# Recognition of an SMI1/KNR4 family protein by a helical minibinder

A tyrosine, set beside an arginine in a loop, marked one end of the binding site on this SMI1/KNR4 family protein from Streptosporangiaceae. The rest of the site ran across neighbouring strands. All structures and binding effects described here were predicted rather than measured, and experiments might disagree.

Target sequence: MNEQRPELPRDRWREFFDAMTRDYEGADVTIEELRKDFGDLYEAERLPLAYLEYDPKDDQFSVGVGGRDGRYPVVLRHAVDHPRTILADVVGQGEQRAFDVYDAEGDQTIVTVYLVETPETAYA

Starting binder sequence: SEELREATELFVRAGLRFVVGKSEEHARKLREIRDMLERGEPLKDIAREAVPLIDELFVFLDRNPTYYTPYLITFLKVLKEDLEELIAQ

Here is the predicted structure of the unmutated complex.
């Protein structure tokens, strides 16, 4: 049992990510995809969160980073169709929260939200 | 304004993720824009340096496509329009 990142019940996915979006808008986010065929791929590294979403109608998880409310579109959107399992840090202790999204093929997307705002780090 | 400055900062951060390890020329230019932002230089002066770099990056991104380059290209088109308007003032 992974005590640090327990499985998030499916019926809580939508509300969890809506709350994360509301509470952490603009926080730095890293998106890593681990695929069996390609290994690790960092799709976004420390870019500002625009949204996290689980859409039960389309059964899709998505994360957008970069531009937020207003004129500028997001610089990246990553989606996982038909996610099977989501492991999530539900307590939010320390400097970051992370969650893993697994699809039916077992490919993994790791999203890390950094809870400590560090503007100088964003420039470096 | 403040939104345009923030978008220019995002341009630098996102641009570096696409060019580091692939083009030291573009990385150096992005770091110079970053340094101008950090020194608090007028955004109009920063825009005069950033617009030509964005044009160079359109060529680079077209030649080096990844899963997420279309999103960055769309963002850069909007940013470039706003920076050009600022320069024209």
């Amino acid at each position: 049992m992974n005590e640090q990142r327990p499985e998030l019940p499916r019926d809580r996915w939508r509300e969890f990510f809506d709350a994360m979006t509301r509470d952490y808008e603009g926080a730095d986010v890293t998106i890593e995809e681990l695929r069996k065929d390609f290994g690790d791929l960092y799709e976004a590294e420390r870019l500002p969160l625009a949204y996290l979403e689980y859409d039960p109608k389309d059964d899709q998880f998505s994360v957008g980073v970069g531009g937020r409310d207003g004129r500028y579109p997001v610089v990246l959107r990553h989606a996982v169709d038909h996610p099977r399992t989501i492991l999530a840090d539900v307590v939010g202790q320390g400097e970051q929260r992370a969650f893993d999204v697994y699809d039916a093929e077992g490919d993994q997307t790791i999203v890390t939200v950094y809870l400590v705002e560090t503007p100088e780090t964003a420039y470096a | 304004s403040e939104e345009l400055r923030e978008a220019t900062e995002l341009f630098v951060r996102a641009g570096l993720r696409f060019v580091v390890g692939k083009s030291e020329e573009h990385a150096r230019k992005l770091r110079e824009i970053r340094d101008m932002l950090e020194r608090g230089e007028p955004l109009k002066d920063i825009a005069r340096e950033a617009v030509p770099l964005i044009d160079e990056l359109f060529v680079f991104l077209d030649r080096n496509p990844t899963y997420y380059t279309p999103y960055l290209i769309t963002f850069l088109k909007v940013l470039k329009e706003d920076l050009e308007e600022l320069i024209a003032q």

The 89-residue binder faced the target with helices 1 and 4. Each design added swaps to the best design so far, initially the starting binder, and was compared with it.

## E9S and D82I

Binder D82, on helix 4, formed a salt bridge with target R71 and a hydrogen bond with the loop tyrosine, Y72. E9, on helix 1, had no lasting target contact. With isoleucine and serine in their respective places, predicted binding was weaker. No reliable bound structure emerged, but isoleucine could have supplied neither polar interaction.

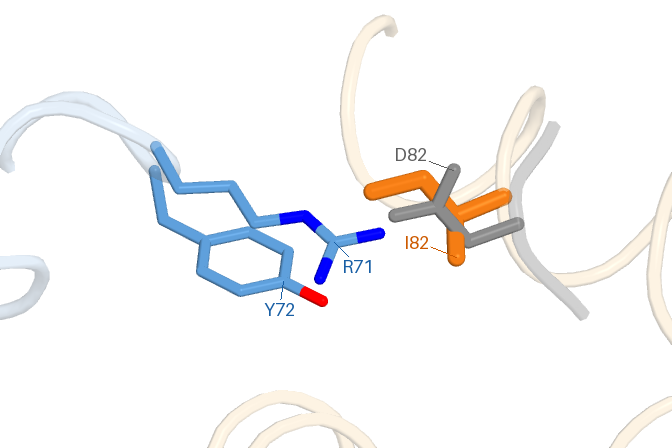
D82I beside target R71 and Y72, with the old side chain gray, the new one orange and target residues blue. The close-ups each come from a single predicted structure, whose polar contacts are dashed; a bond that most other predictions lack is treated as absent in the text.

## E9D and R17K

Both swaps preserved charge on helix 1, where R17 formed a salt bridge with target E45 and E9 had no partner. The pair was predicted to be tolerated but was not kept. K17 lay against target E43 instead, and binder E3 reached target Y72, suggesting that the salt bridge was replaceable.

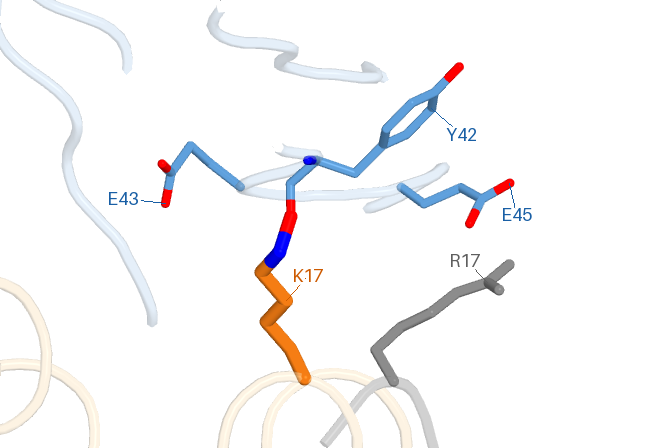
R17K with target Y42, E43 and E45.

## E9Q and F75I

The ring of binder F75, on helix 4, nestled against target Y72, P73 and V75. Exchanging it for isoleucine, alongside E9Q outside the interface, was expected to reduce affinity. The complex could not be modelled with confidence. A smaller, branched side chain may have filled the ring's space poorly.

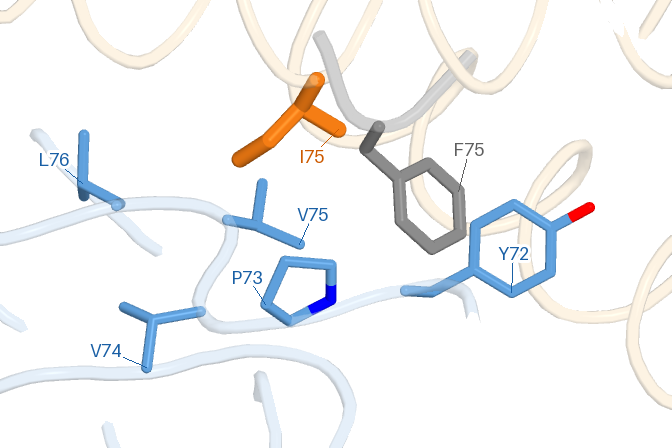
F75I with target residues Y72 through L76.

## L4Q and F75T

Here threonine replaced the same ring, and glutamine replaced L4, a helix 1 residue that only grazed target Y72. The design underperformed in silico, and its placement was uncertain. Both swaps removed nonpolar surface near the target loop, so either could have contributed.

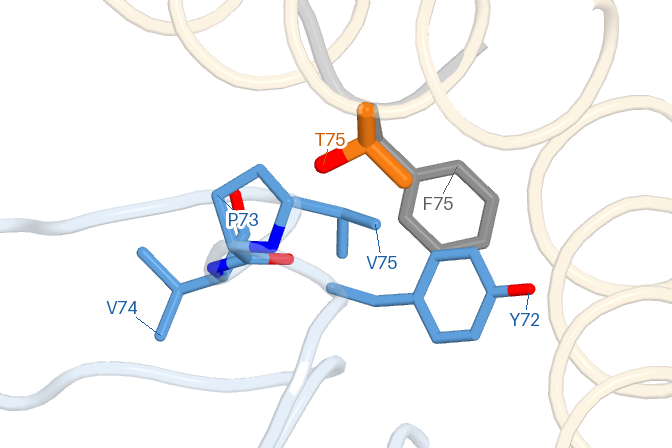
F75T, overlaid on the earlier design's pose, with target Y72, P73, V74 and V75.

## L37F and F75Y

F75Y added a hydroxyl to the ring facing target Y72, P73 and V75, while L37F altered a helix 2 residue outside the interface. The result was a predicted loss, with no dependable pose. The hydroxyl may have been hard to accommodate among nonpolar contacts, although F37 could also have disturbed the binder's fold.

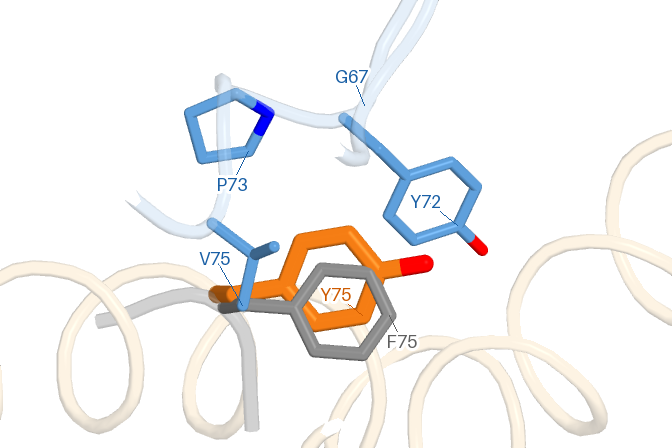
F75Y with target G67, Y72, P73 and V75.

## E38I and Y68R

Binder Y68, on helix 4, rested against target E43 and L76, whereas E38 on helix 2 made no steady contact. Swapping both was predicted to be damaging. The binding geometry remained unresolved, but arginine plausibly covered L76 less well than a ring, whatever its attraction to E43.

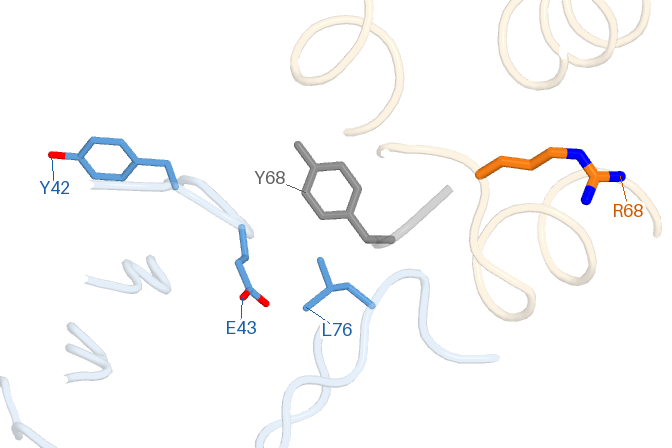
Y68R, superimposed on the earlier design's pose, with target Y42, E43 and L76.

## R34E and D82E

This design lengthened the acid that engaged target R71 and Y72, and reversed a charge on helix 2, off the interface. Predicted binding was essentially unchanged, and the starting binder stayed in place. E82 kept the hydrogen bond to Y72 but lost the salt bridge, and binder L79 lost touch with Y72. The salt bridge therefore seemed dispensable here.

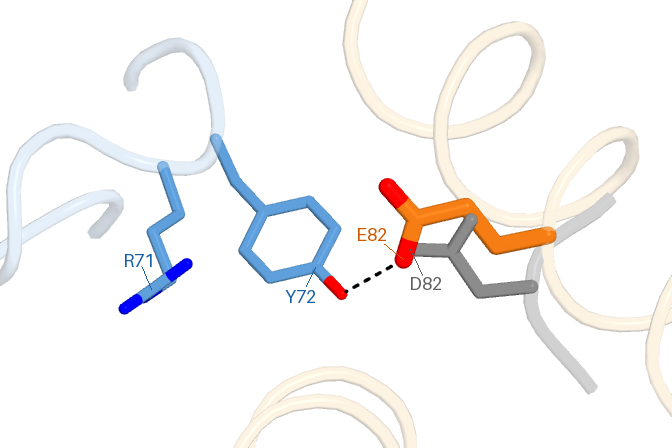
D82E with target R71 and Y72.

## F75N and D82F

Binder F75 and D82 both touched target Y72, and these swaps made the first small and polar and the second aromatic. Predicted binding weakened, and no convincing pose was found. The likely cause was a double mismatch, with an amide facing nonpolar surface and a ring where a hydrogen-bond acceptor had been.

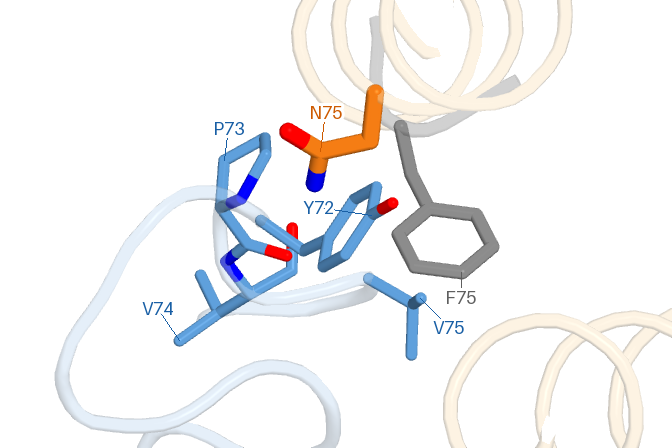
F75N, laid onto the earlier design's pose, with target Y72, P73, V74 and V75.

## R17N and F18Y

On helix 1, R17 paired with the side chain of target E45, while its neighbour F18 had no regular target contact. Swapping them for asparagine and tyrosine brought a large predicted gain, and this became the best design so far.

N17 hydrogen-bonded to the backbone of target E43 and E45 and sat against A44 and L47. Y18 still had no steady partner. Elsewhere, binder Y67 gained hydrogen bonds to target E43 and H78, and binder Y71 met target V74, while binder Y68 left E43. A short amide gripping the backbone may have seated the helix better than a flexible salt bridge, though the two swaps were not tested separately.

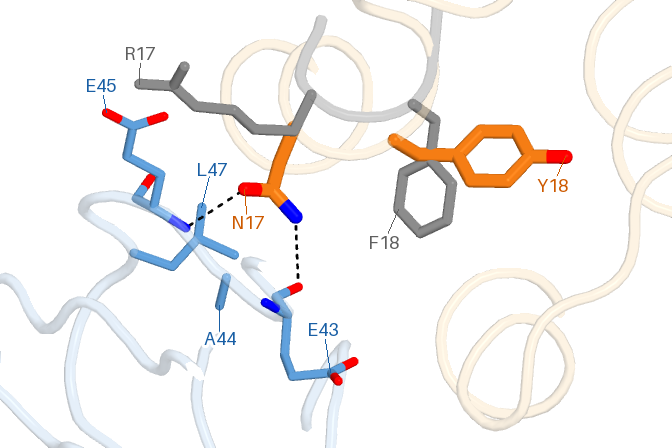
R17N and F18Y with target E43, A44, E45 and L47.

## M36A and Y67K

Y67, in a binder loop, now hydrogen-bonded to target E43 and H78, while M36 on helix 2 lay outside the interface. The design with lysine and alanine at these positions performed about equally in silico and was not carried forward. K67 formed a salt bridge with target E33, and binder Y68 took over contacts with E43 and H78, although N17 lost its bond to E43. Gains and losses apparently balanced.

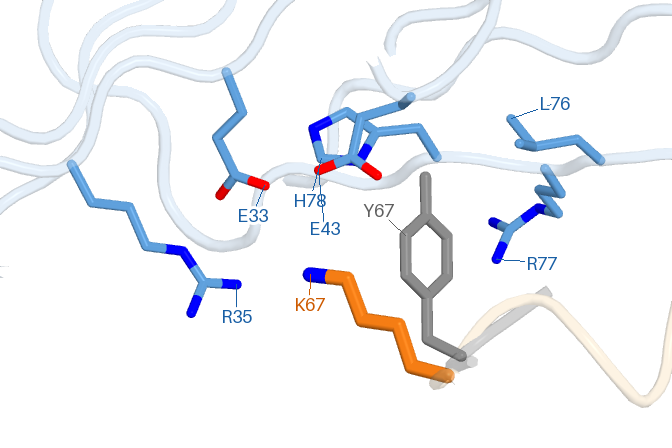
Y67K with target E33, R35, E43 and H78 among the residues drawn.

## N17Q and L30F

N17Q added a methylene to the amide holding the backbone of target E43 and E45, and L30F enlarged a noncontacting residue on helix 2. Together they were expected to reduce affinity sharply. Q17 bonded to E45 but not E43, and contacts from binder A14, Y67 and Y71 to target V75, H78 and V74, respectively, disappeared. The extra length may have shifted the binder, though F30 could have shared the blame.

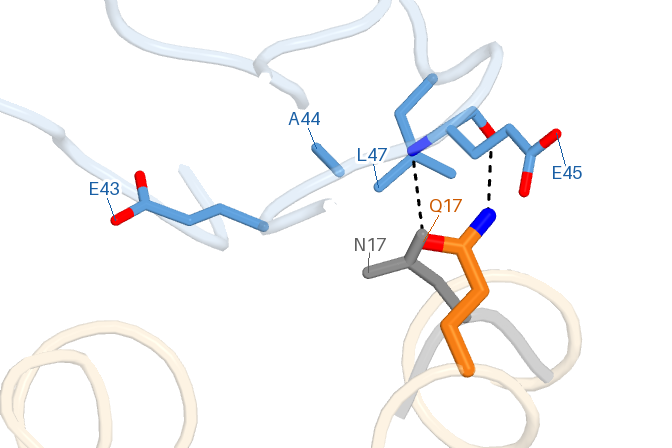
N17Q with target E43, A44, E45 and L47.

## Y67K and L72F

Lysine again replaced the tyrosine bonded to target E43 and H78, this time with a swap at binder L72, which touched target V75 from helix 4. Predicted binding was stronger, and both swaps joined the best design so far.

K67 paired with target E33, while F72 lay against V75 and formed a backbone-to-backbone hydrogen bond with it. Binder Y18 also bonded to the V75 backbone, and binder Y68 engaged target R77 and H78. In exchange, N17 released target E43, and Y71 left target V74 and V75. Because Y67K had appeared neutral alongside M36A, L72F was the likelier contributor, perhaps by adjusting how helix 4 met the strand.

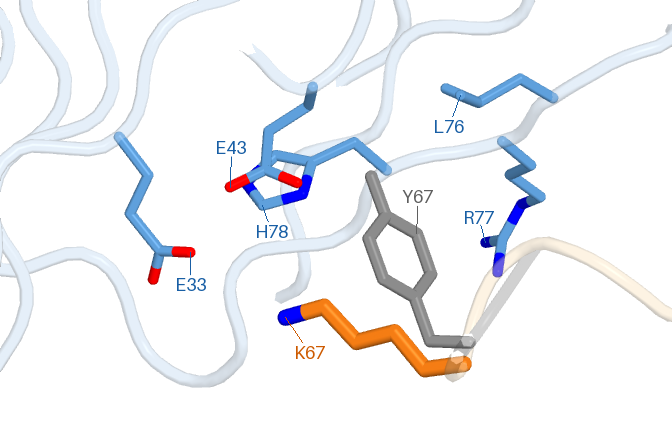
Y67K with target E33, E43, L76, R77 and H78.

## Y18S and Y71S

Serine replaced two binder tyrosines: Y18, bonded to the backbone of target V75, and Y71, which lay across target L76 and R77 from helix 4. A large predicted loss followed. S18 made no lasting contact and S71 only brushed the strand. Serine presumably lacked the reach and surface of tyrosine, although the cost could not be divided between the positions.

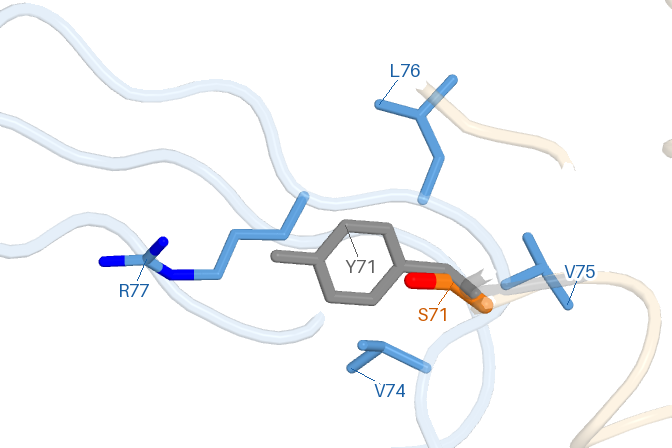
Y71S with target V74, V75, L76 and R77.

## Y71D and D82E

Aspartate replaced the ring covering target L76 and R77, and glutamate replaced the acid holding target R71 and Y72. Predicted binding was much weaker. D71 still touched L76 and bonded to the R77 backbone, while E82 again kept Y72 but gave up the salt bridge. Since D82E had been tolerated in an earlier background, the loss of the ring was the more probable cause.

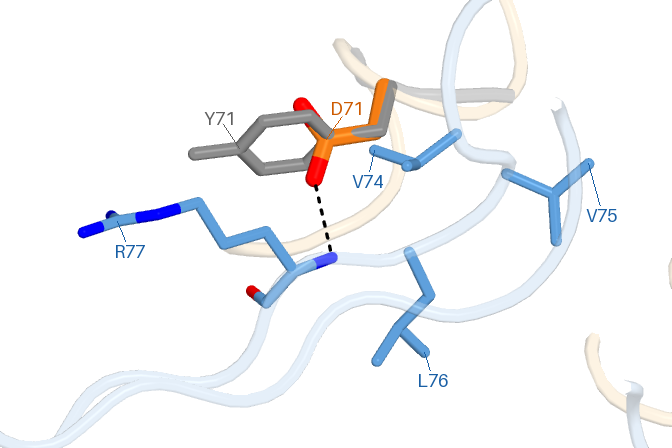
Y71D with target V74, V75, L76 and R77.

## N17H and Y71M

Binder N17 held the backbone of target E45 and touched L47, while Y71 covered target L76 and R77. Introducing histidine and methionine was predicted to be severely damaging. H17 moved to the E43 backbone, M71 spread along target V74 through R77, and binder F72 lost its backbone bond to V75. Methionine's broad contact apparently could not offset an altered fit, which either swap might have caused.

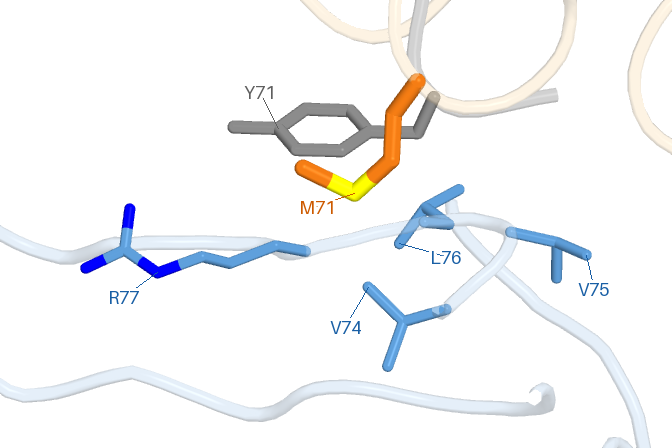
Y71M with target V74, V75, L76 and R77.

## E24P and D62E

Neither E24 on helix 2 nor D62 on helix 3 made steady contact with the target. Their swaps were expected to leave affinity about the same and were not retained. Both new residues stayed off the interface, where binder N17 merely added a contact with target A44. Proline often disrupts helices, but it may have been accommodated near the start of this one.

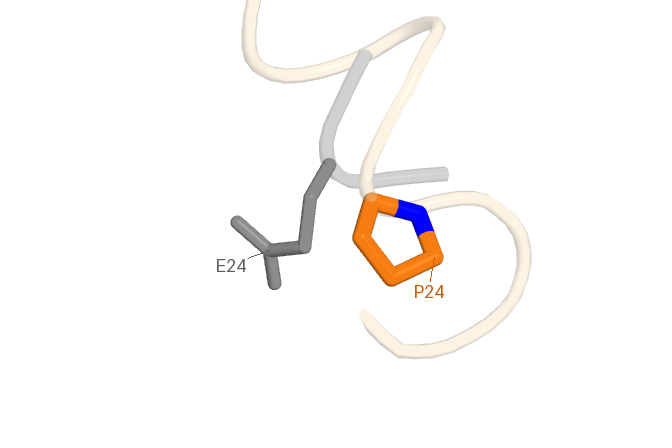
E24P, with no target residue close enough to be drawn.

## L16M and Y71F

Y71F removed the hydroxyl from the ring over target L76 and R77, and L16M changed a helix 1 residue with no target partner. The pair was predicted to be tolerated, leaving the best design so far unchanged. F71 kept the same contacts, suggesting that the ring mattered more than its hydroxyl. Elsewhere, binder K67 came near the like-charged target R35.

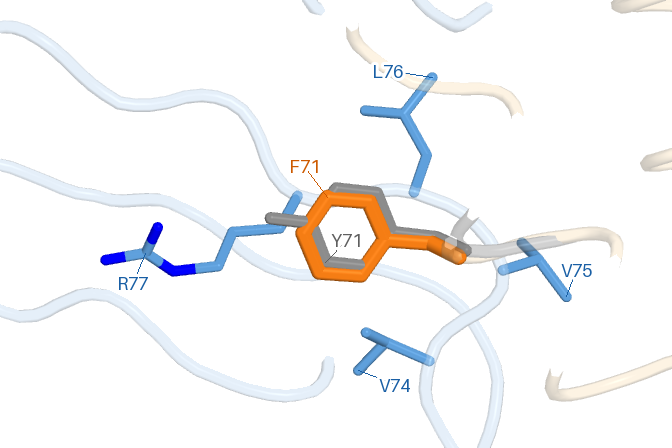
Y71F with target V74, V75, L76 and R77.

## L10Y and N17Y

On helix 1, L10 fitted among target P48, G66 and V75, and N17 met target E45 and L47. With tyrosine at both positions, the design underperformed greatly in silico. No trustworthy pose was available to explain the result, though either ring might have crowded the interface.

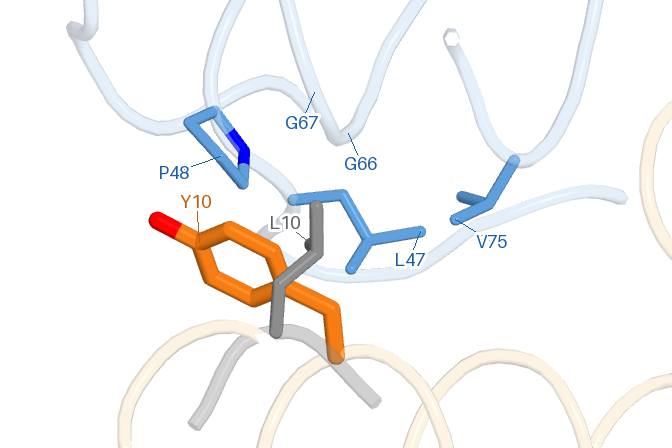
L10Y with target L47, P48, G66, G67 and V75.

## The best design overall

The best design carried R17N, F18Y, Y67K and L72F. Its predicted binding was far stronger than that of the starting binder, and its interface was modelled with confidence.

Final binder sequence: SEELREATELFVRAGLNYVVGKSEEHARKLREIRDMLERGEPLKDIAREAVPLIDELFVFLDRNPTKYTPYFITFLKVLKEDLEELIAQ

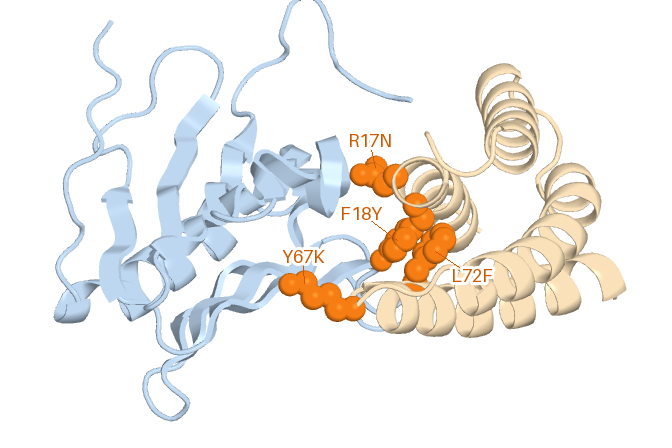
The whole final complex, with the target pale blue, the binder pale orange and side chains that differ from the start as orange spheres.

## What this target wants from a binder

Along the target strands, the predictions favored hydrogen bonds to the backbone, flanked by nonpolar contact. The preferred combination placed a short amide at binder position 17 against target E45, with tyrosine at 18 and phenylalanine at 72 against target V75. Aromatic rings at 68 and 71 covered target L76 and R77, with either tyrosine or phenylalanine serving at 71. Position 67 accepted tyrosine or lysine.

At the target loop, the predictions favored phenylalanine at binder position 75 and an acid at 82 able to hydrogen-bond to target Y72. Binder L10 and R13 also lined the interface, although L10 was changed only alongside N17, and R13, which paired with target D28, was never varied.

The swaps to avoid, each judged as part of a pair, were glutamine or a ring in place of N17, small polar residues at 71, arginine at 68, nonpolar residues at 82, and every tested replacement of F75. Salt bridges from positions 17 and 82 appeared expendable, so predicted affinity seemed to depend more on side-chain size and fit than on those charge pairs.